# Minibinder substitutions against a DUF115 domain-containing protein

The target was a DUF115 domain-containing protein from unclassified Candidatus Poseidoniales, possibly one domain of the full protein.

Target sequence: MAGLIRRMVLRPTEVAILGAAVEADEVLRVLERPALLVAADGSAGVLSTLPDSTAERAWSRLACIVSDGDGGQGTIEAVKRGIPVFLHAHGDNFAEWASLLEIAAGSATPSPLVLTHQTPTTIPGMHNPGGFTDGDRAACVVRSMGVPNEAITMLGTRIDVVGRWSGVTDPDTKMQKLQWMDRVLRTLEINY

Starting 63-residue binder: MSPEKFAKILLRYVRRMLKRSSSDDSKESIERFLRSLKGVFRLFGIDEFEKLVEKALRLFRRR

The target site comprised a helical face from F94 to G106, the following loop through P112, strand residues L113 and L115, loops around H90 and M126, and the N-terminus. The binder engaged it mainly through its first two helices.

All structures and outcomes were computed, and none was tested experimentally. Each design was compared with its parent, the best design up to that point. Substitution positions refer to the binder.

## Design 1

Substituting K to N at position 5, R to K at 12, M to E at 17 and S to Y at 36 gave a far poorer predicted binder. No reliable pose emerged. The replaced residues had contacted target E102, A105, P110/P112 and L115/M126, respectively. Charge beside the prolines or bulk at 36 may have interfered.

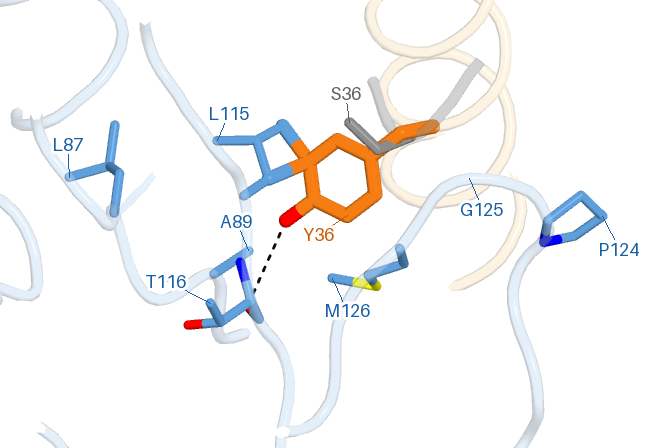
S to Y at position 36 near target L115 and M126, with the old side chain gray, the new one orange and target residues blue. Dashes in these pictures mark polar contacts in a single prediction; the description keeps to bonds found in a majority of the models.

## Design 2

With D to E at position 25 and R to E at 32, computed binding was essentially unchanged. Position 25 exchanged backbone hydrogen bonds to target M1 and A2 for a salt bridge with target R6. Position 32 left target G125 and H127, so gains and losses may have balanced.

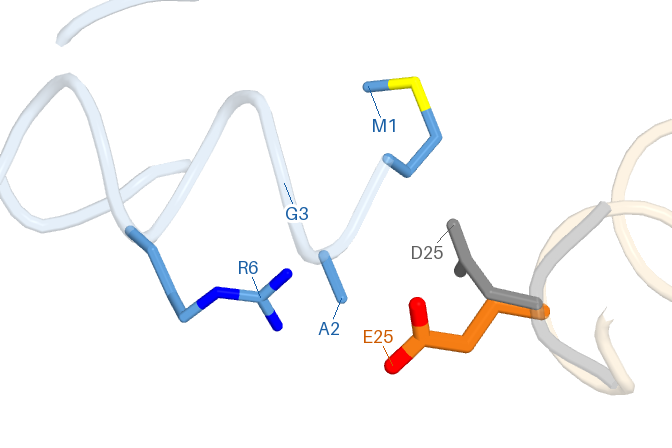
D to E at position 25 near target M1, A2 and R6.

## Design 3

The modelled interface deteriorated sharply with K to M at position 5 and S to V at 36. Uncharged methionine could not retain the salt bridge to target E102. The branched valine kept target L115 but lost M126, possibly fitting poorly beside that loop.

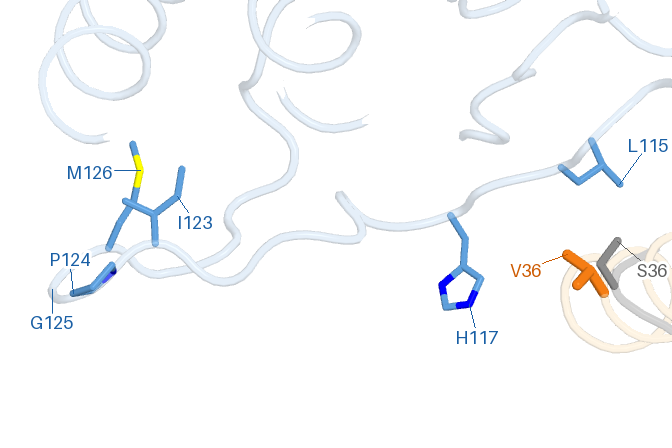
S to V at position 36 near target L115 and M126.

## Design 4

Combining I to V at position 9 with F to I at 49 made the modelled interaction much weaker. Valine still contacted target L101 and E102, whereas position 49 lost target F94. The salt bridge from binder K5 also disappeared. These changes did not establish a single cause.

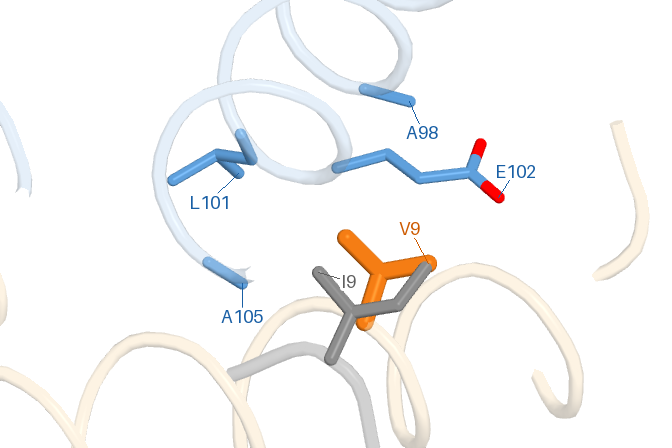
I to V at position 9 near target L101 and E102.

## Design 5

This design carried R to K at position 16, R to V at 32, F to Y at 33 and F to M at 41, and underperformed badly in silico. Position 32 lost target H127, and the more polar ring at 33 lost target L101. Lysine added a hydrogen bond to target A105 and methionine retained target F94 and W97, so the contacts only partly explained the decline.

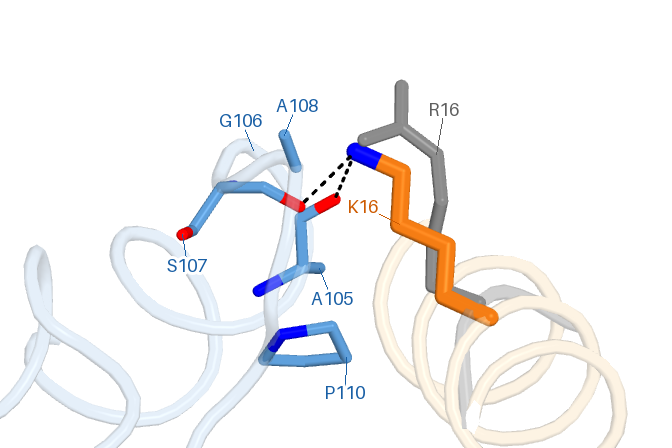
R to K at position 16 near target A105, S107 and P110.

## Design 6

After K to A at position 5, R to V at 16, D to S at 25 and L to V at 43, computed binding fell steeply. The shorter side chains lost the salt bridge to target E102 and hydrogen bonds to target S107, M1 and A2. Position 43 had been marginal, so the combined polar losses probably mattered more.

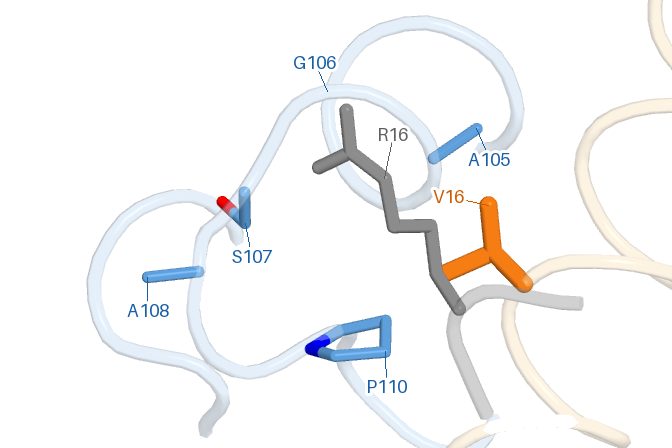
R to V at position 16 near target A105, S107 and P110.

## Design 7

Introducing I to T at position 9 and G to K at 39 left the modelled interaction about as strong. Threonine preserved packing against target L101 and E102 despite its hydroxyl. Lysine reached target H117, while binder R32 and R35 lost target G125.

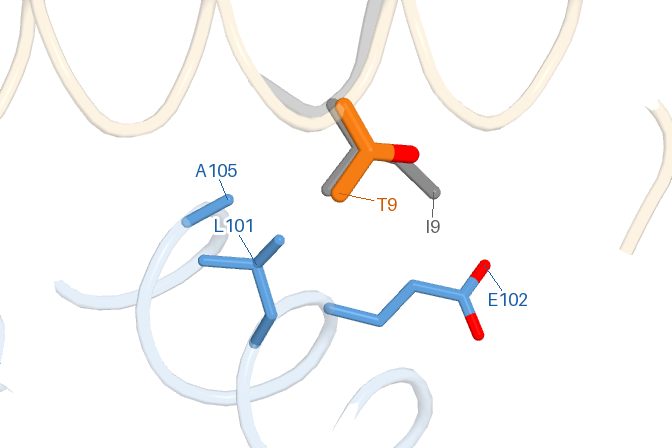
I to T at position 9 near target L101 and E102.

## Design 8

A poorer predicted binder resulted from R to Q at position 20, D to E at 25, R to E at 32 and F to V at 41. Glutamine lost the hydrogen bond to target P110, and valine lost target W97 and only grazed F94. The two glutamates had been tolerated in design 2, pointing tentatively to positions 20 and 41.

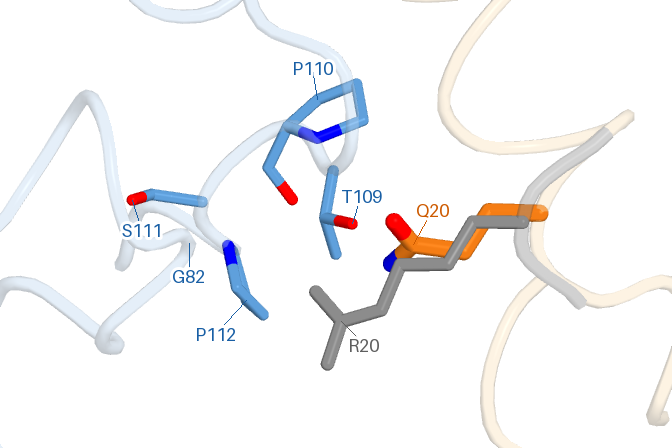
R to Q at position 20 near target T109 and P110.

## Design 9

With R to N at position 16 and I to M at 46, the modelled interface improved. Asparagine stayed against target P110 and hydrogen-bonded to the backbone of A105 instead of S107; a short amide can suit the exposed carbonyls at a helix end. Flexible methionine reached target F94, which isoleucine had not. Either could have helped, and both were carried into the new parent.

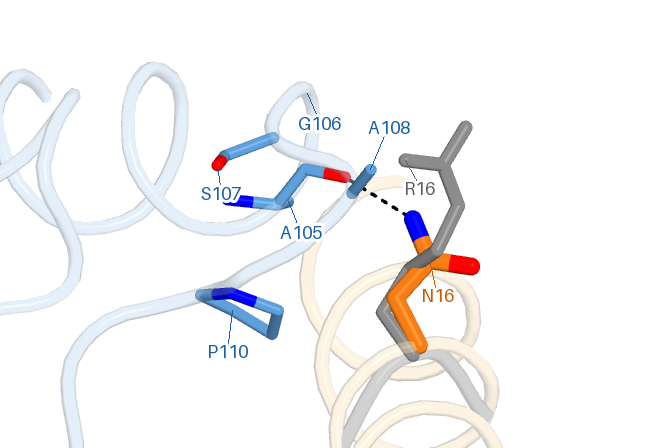
R to N at position 16 near target A105, S107 and P110.

## Design 10

Substituting R to K at position 20 and F to L at 33 made little difference in silico. Lysine kept the hydrogen bond to target P110 but lost that to G82. Leucine lost target L101 yet still covered L113 and L115, suggesting that an aliphatic side chain sufficed.

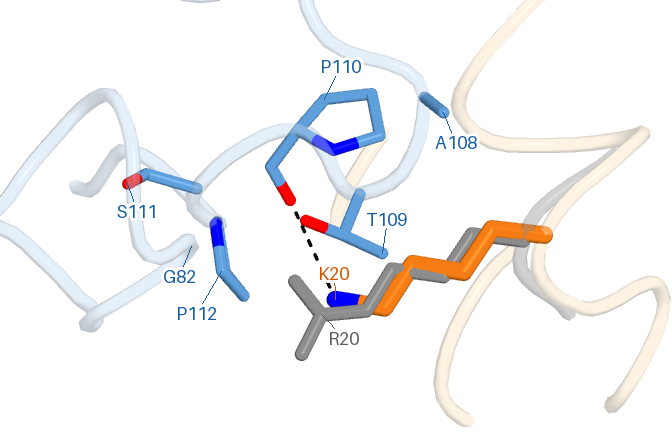
R to K at position 20 near target G82 and P110.

## Design 11

Computed binding held level with S to E at position 29 and F to V at 41. The longer glutamate packed against target M1 and hydrogen-bonded to its backbone. This may have offset the smaller valine, which lost target F94 and scarcely reached W97.

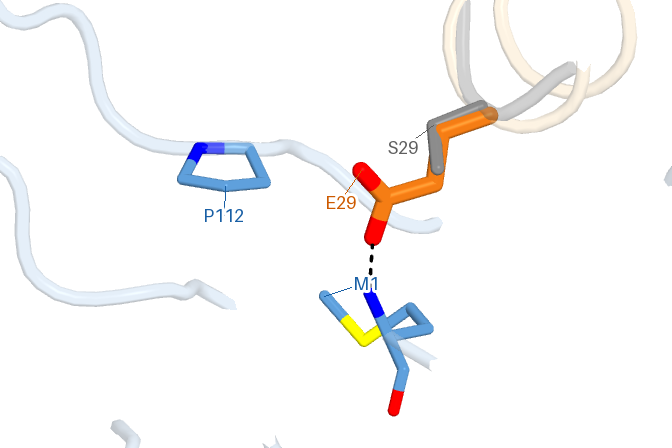
S to E at position 29 near target M1 and P112.

## Design 12

The modelled interaction weakened with M to I at position 1 and R to D at 12. Position 1 shifted from target A98 to F94. Aspartate nearly lost target A105 and placed negative charge near the end of the target helix, where it was plausibly unfavorable.

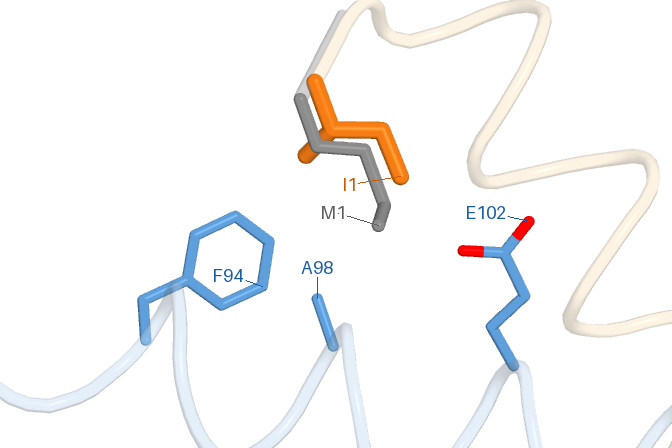
M to I at position 1 near target F94 and A98.

## Design 13

With I to L at position 9, R to Y at 20, F to W at 44 and F to N at 49, the design matched its parent in silico. Leucine added target A98 and tryptophan retained H90 and G91. Position 20 lost its hydrogen bonds, and 49 nearly lost target F94. Binder R12 replaced K5 in bridging to target E102, perhaps compensating.

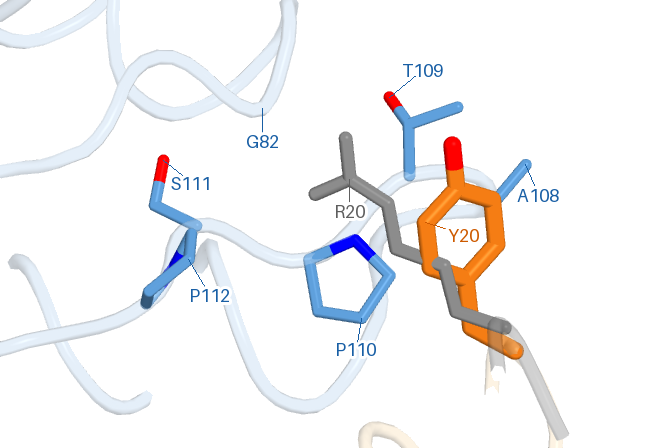
R to Y at position 20 near target T109 and P110.

## Design 14

Substituting Y to F at position 13, N to S at 16, R to K at 20 and S to T at 29 greatly reduced computed binding. Without the hydroxyl, position 13 lost backbone hydrogen bonds to target S111 and L113. Positions 16 and 20 lost theirs too, while 29 remained marginal. Losing this network along the target loop probably drove the decline.

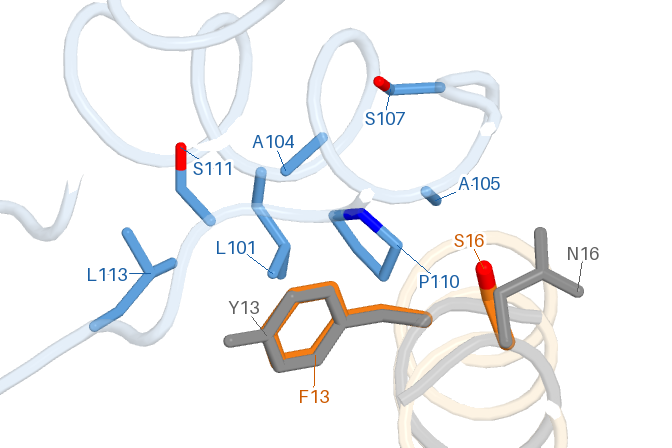
Y to F at position 13 and N to S at 16 near target A105, S111 and L113.

## Design 15

The modelled interface was comparable after I to L at position 9, V to L at 40, F to L at 44 and F to Y at 49. Positions 9 and 49 kept their partners. The larger residue at 40 gained target W97, while 44 lost target H90 and binder M46 lost target F94, apparently an even trade.

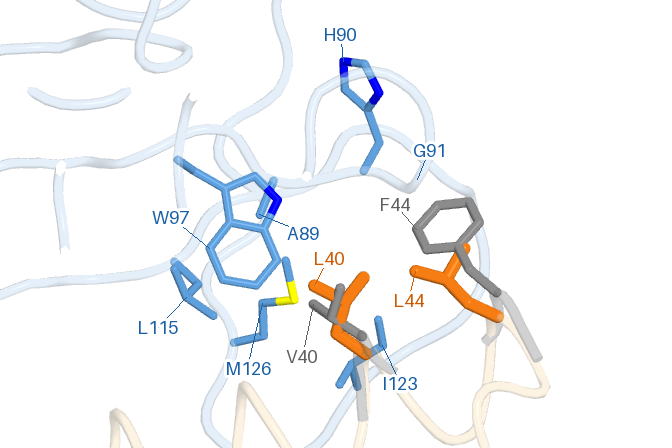
V to L at position 40 and F to L at 44 near target H90, G91 and W97.

## Design 16

The pair R to W at position 20 and F to Y at 41 underperformed in silico. Tryptophan retained packing but lost hydrogen bonds to target G82 and P110. Tyrosine lost target W97, and binder F6 and F49 left target F94, suggesting that the hydroxyl disturbed this aromatic cluster.

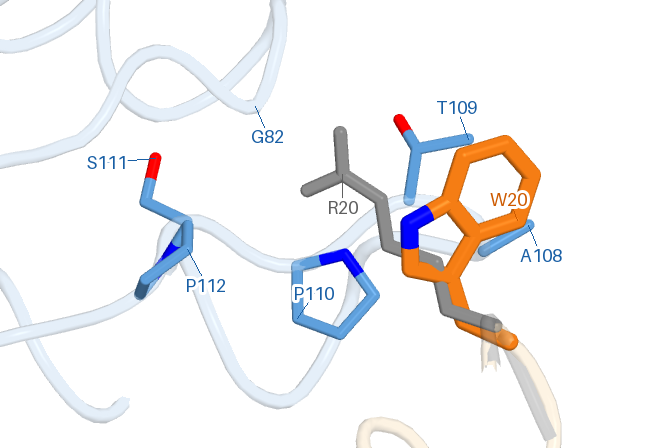
R to W at position 20 near target G82, T109 and P110.

## Design 17

Computed binding went down with N to F at position 16 and M to S at 17. Phenylalanine could not hydrogen-bond to target A105. Small, polar serine lost target P112 and only brushed P110, probably leaving their nonpolar rings less covered.

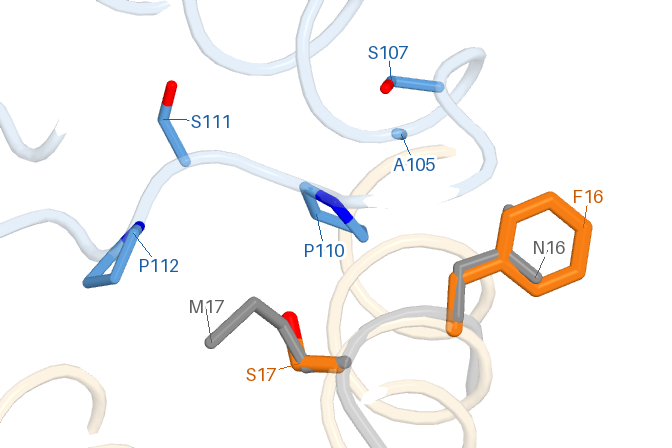
N to F at position 16 and M to S at 17 near target A105, P110 and P112.

## Design 18

Combining I to V at position 9, S to E at 29, S to G at 36 and F to E at 44 produced a better predicted binder. Valine retained target L101 and E102. The glutamates at 29 and 44 added backbone hydrogen bonds to target M1 and G91, respectively, with 44 still packing against H90. Glycine gave up a backbone hydrogen bond to target P124 and most packing nearby, but may have eased crowding. All four were kept, though their contributions were not separated.

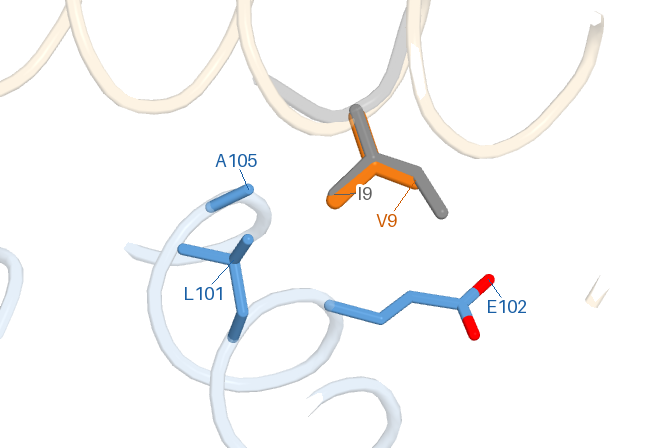
I to V at position 9 near target L101 and E102.

## Overall design and target preferences

Design 18, which inherited both substitutions from design 9, was the best overall. It far outperformed the starting binder in silico, with a confidently predicted interface.

Its sequence: MSPEKFAKVLLRYVRNMLKRSSSDDSKEEIERFLRGLKGVFRLEGMDEFEKLVEKALRLFRRR

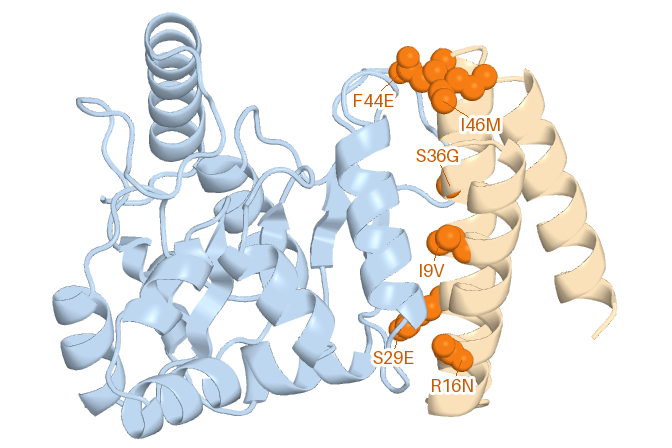
The final complex, with the target pale blue, the binder pale orange and side chains differing from the start as orange spheres.

Because substitutions came in groups, individual preferences remain inferences. The predictions favored nonpolar coverage of target F94, W97, L101, L113 and L115, supplied by binder F6, V9, F33, L37, F41, M46 and F49. Binder M17 covered target P110 and P112, and V40 covered target A89 and M126.

They also favored side chains that hydrogen-bond to exposed target backbone: binder Y13 to S111 and L113, N16 to A105 and S107, R20 to G82 and P110, E29 to M1, and E44 to G91. Positions 9, 20 and 44 tolerated varied residues in some combinations.

The predictions argued against bulky or branched residues at binder position 36, polar residues at 17, tyrosine at 33 or 41, and removal of the Y13 hydroxyl. Every design replacing binder K5 or R12 underperformed in silico, although the K5 salt bridge to target E102 was sometimes lost without overall cost.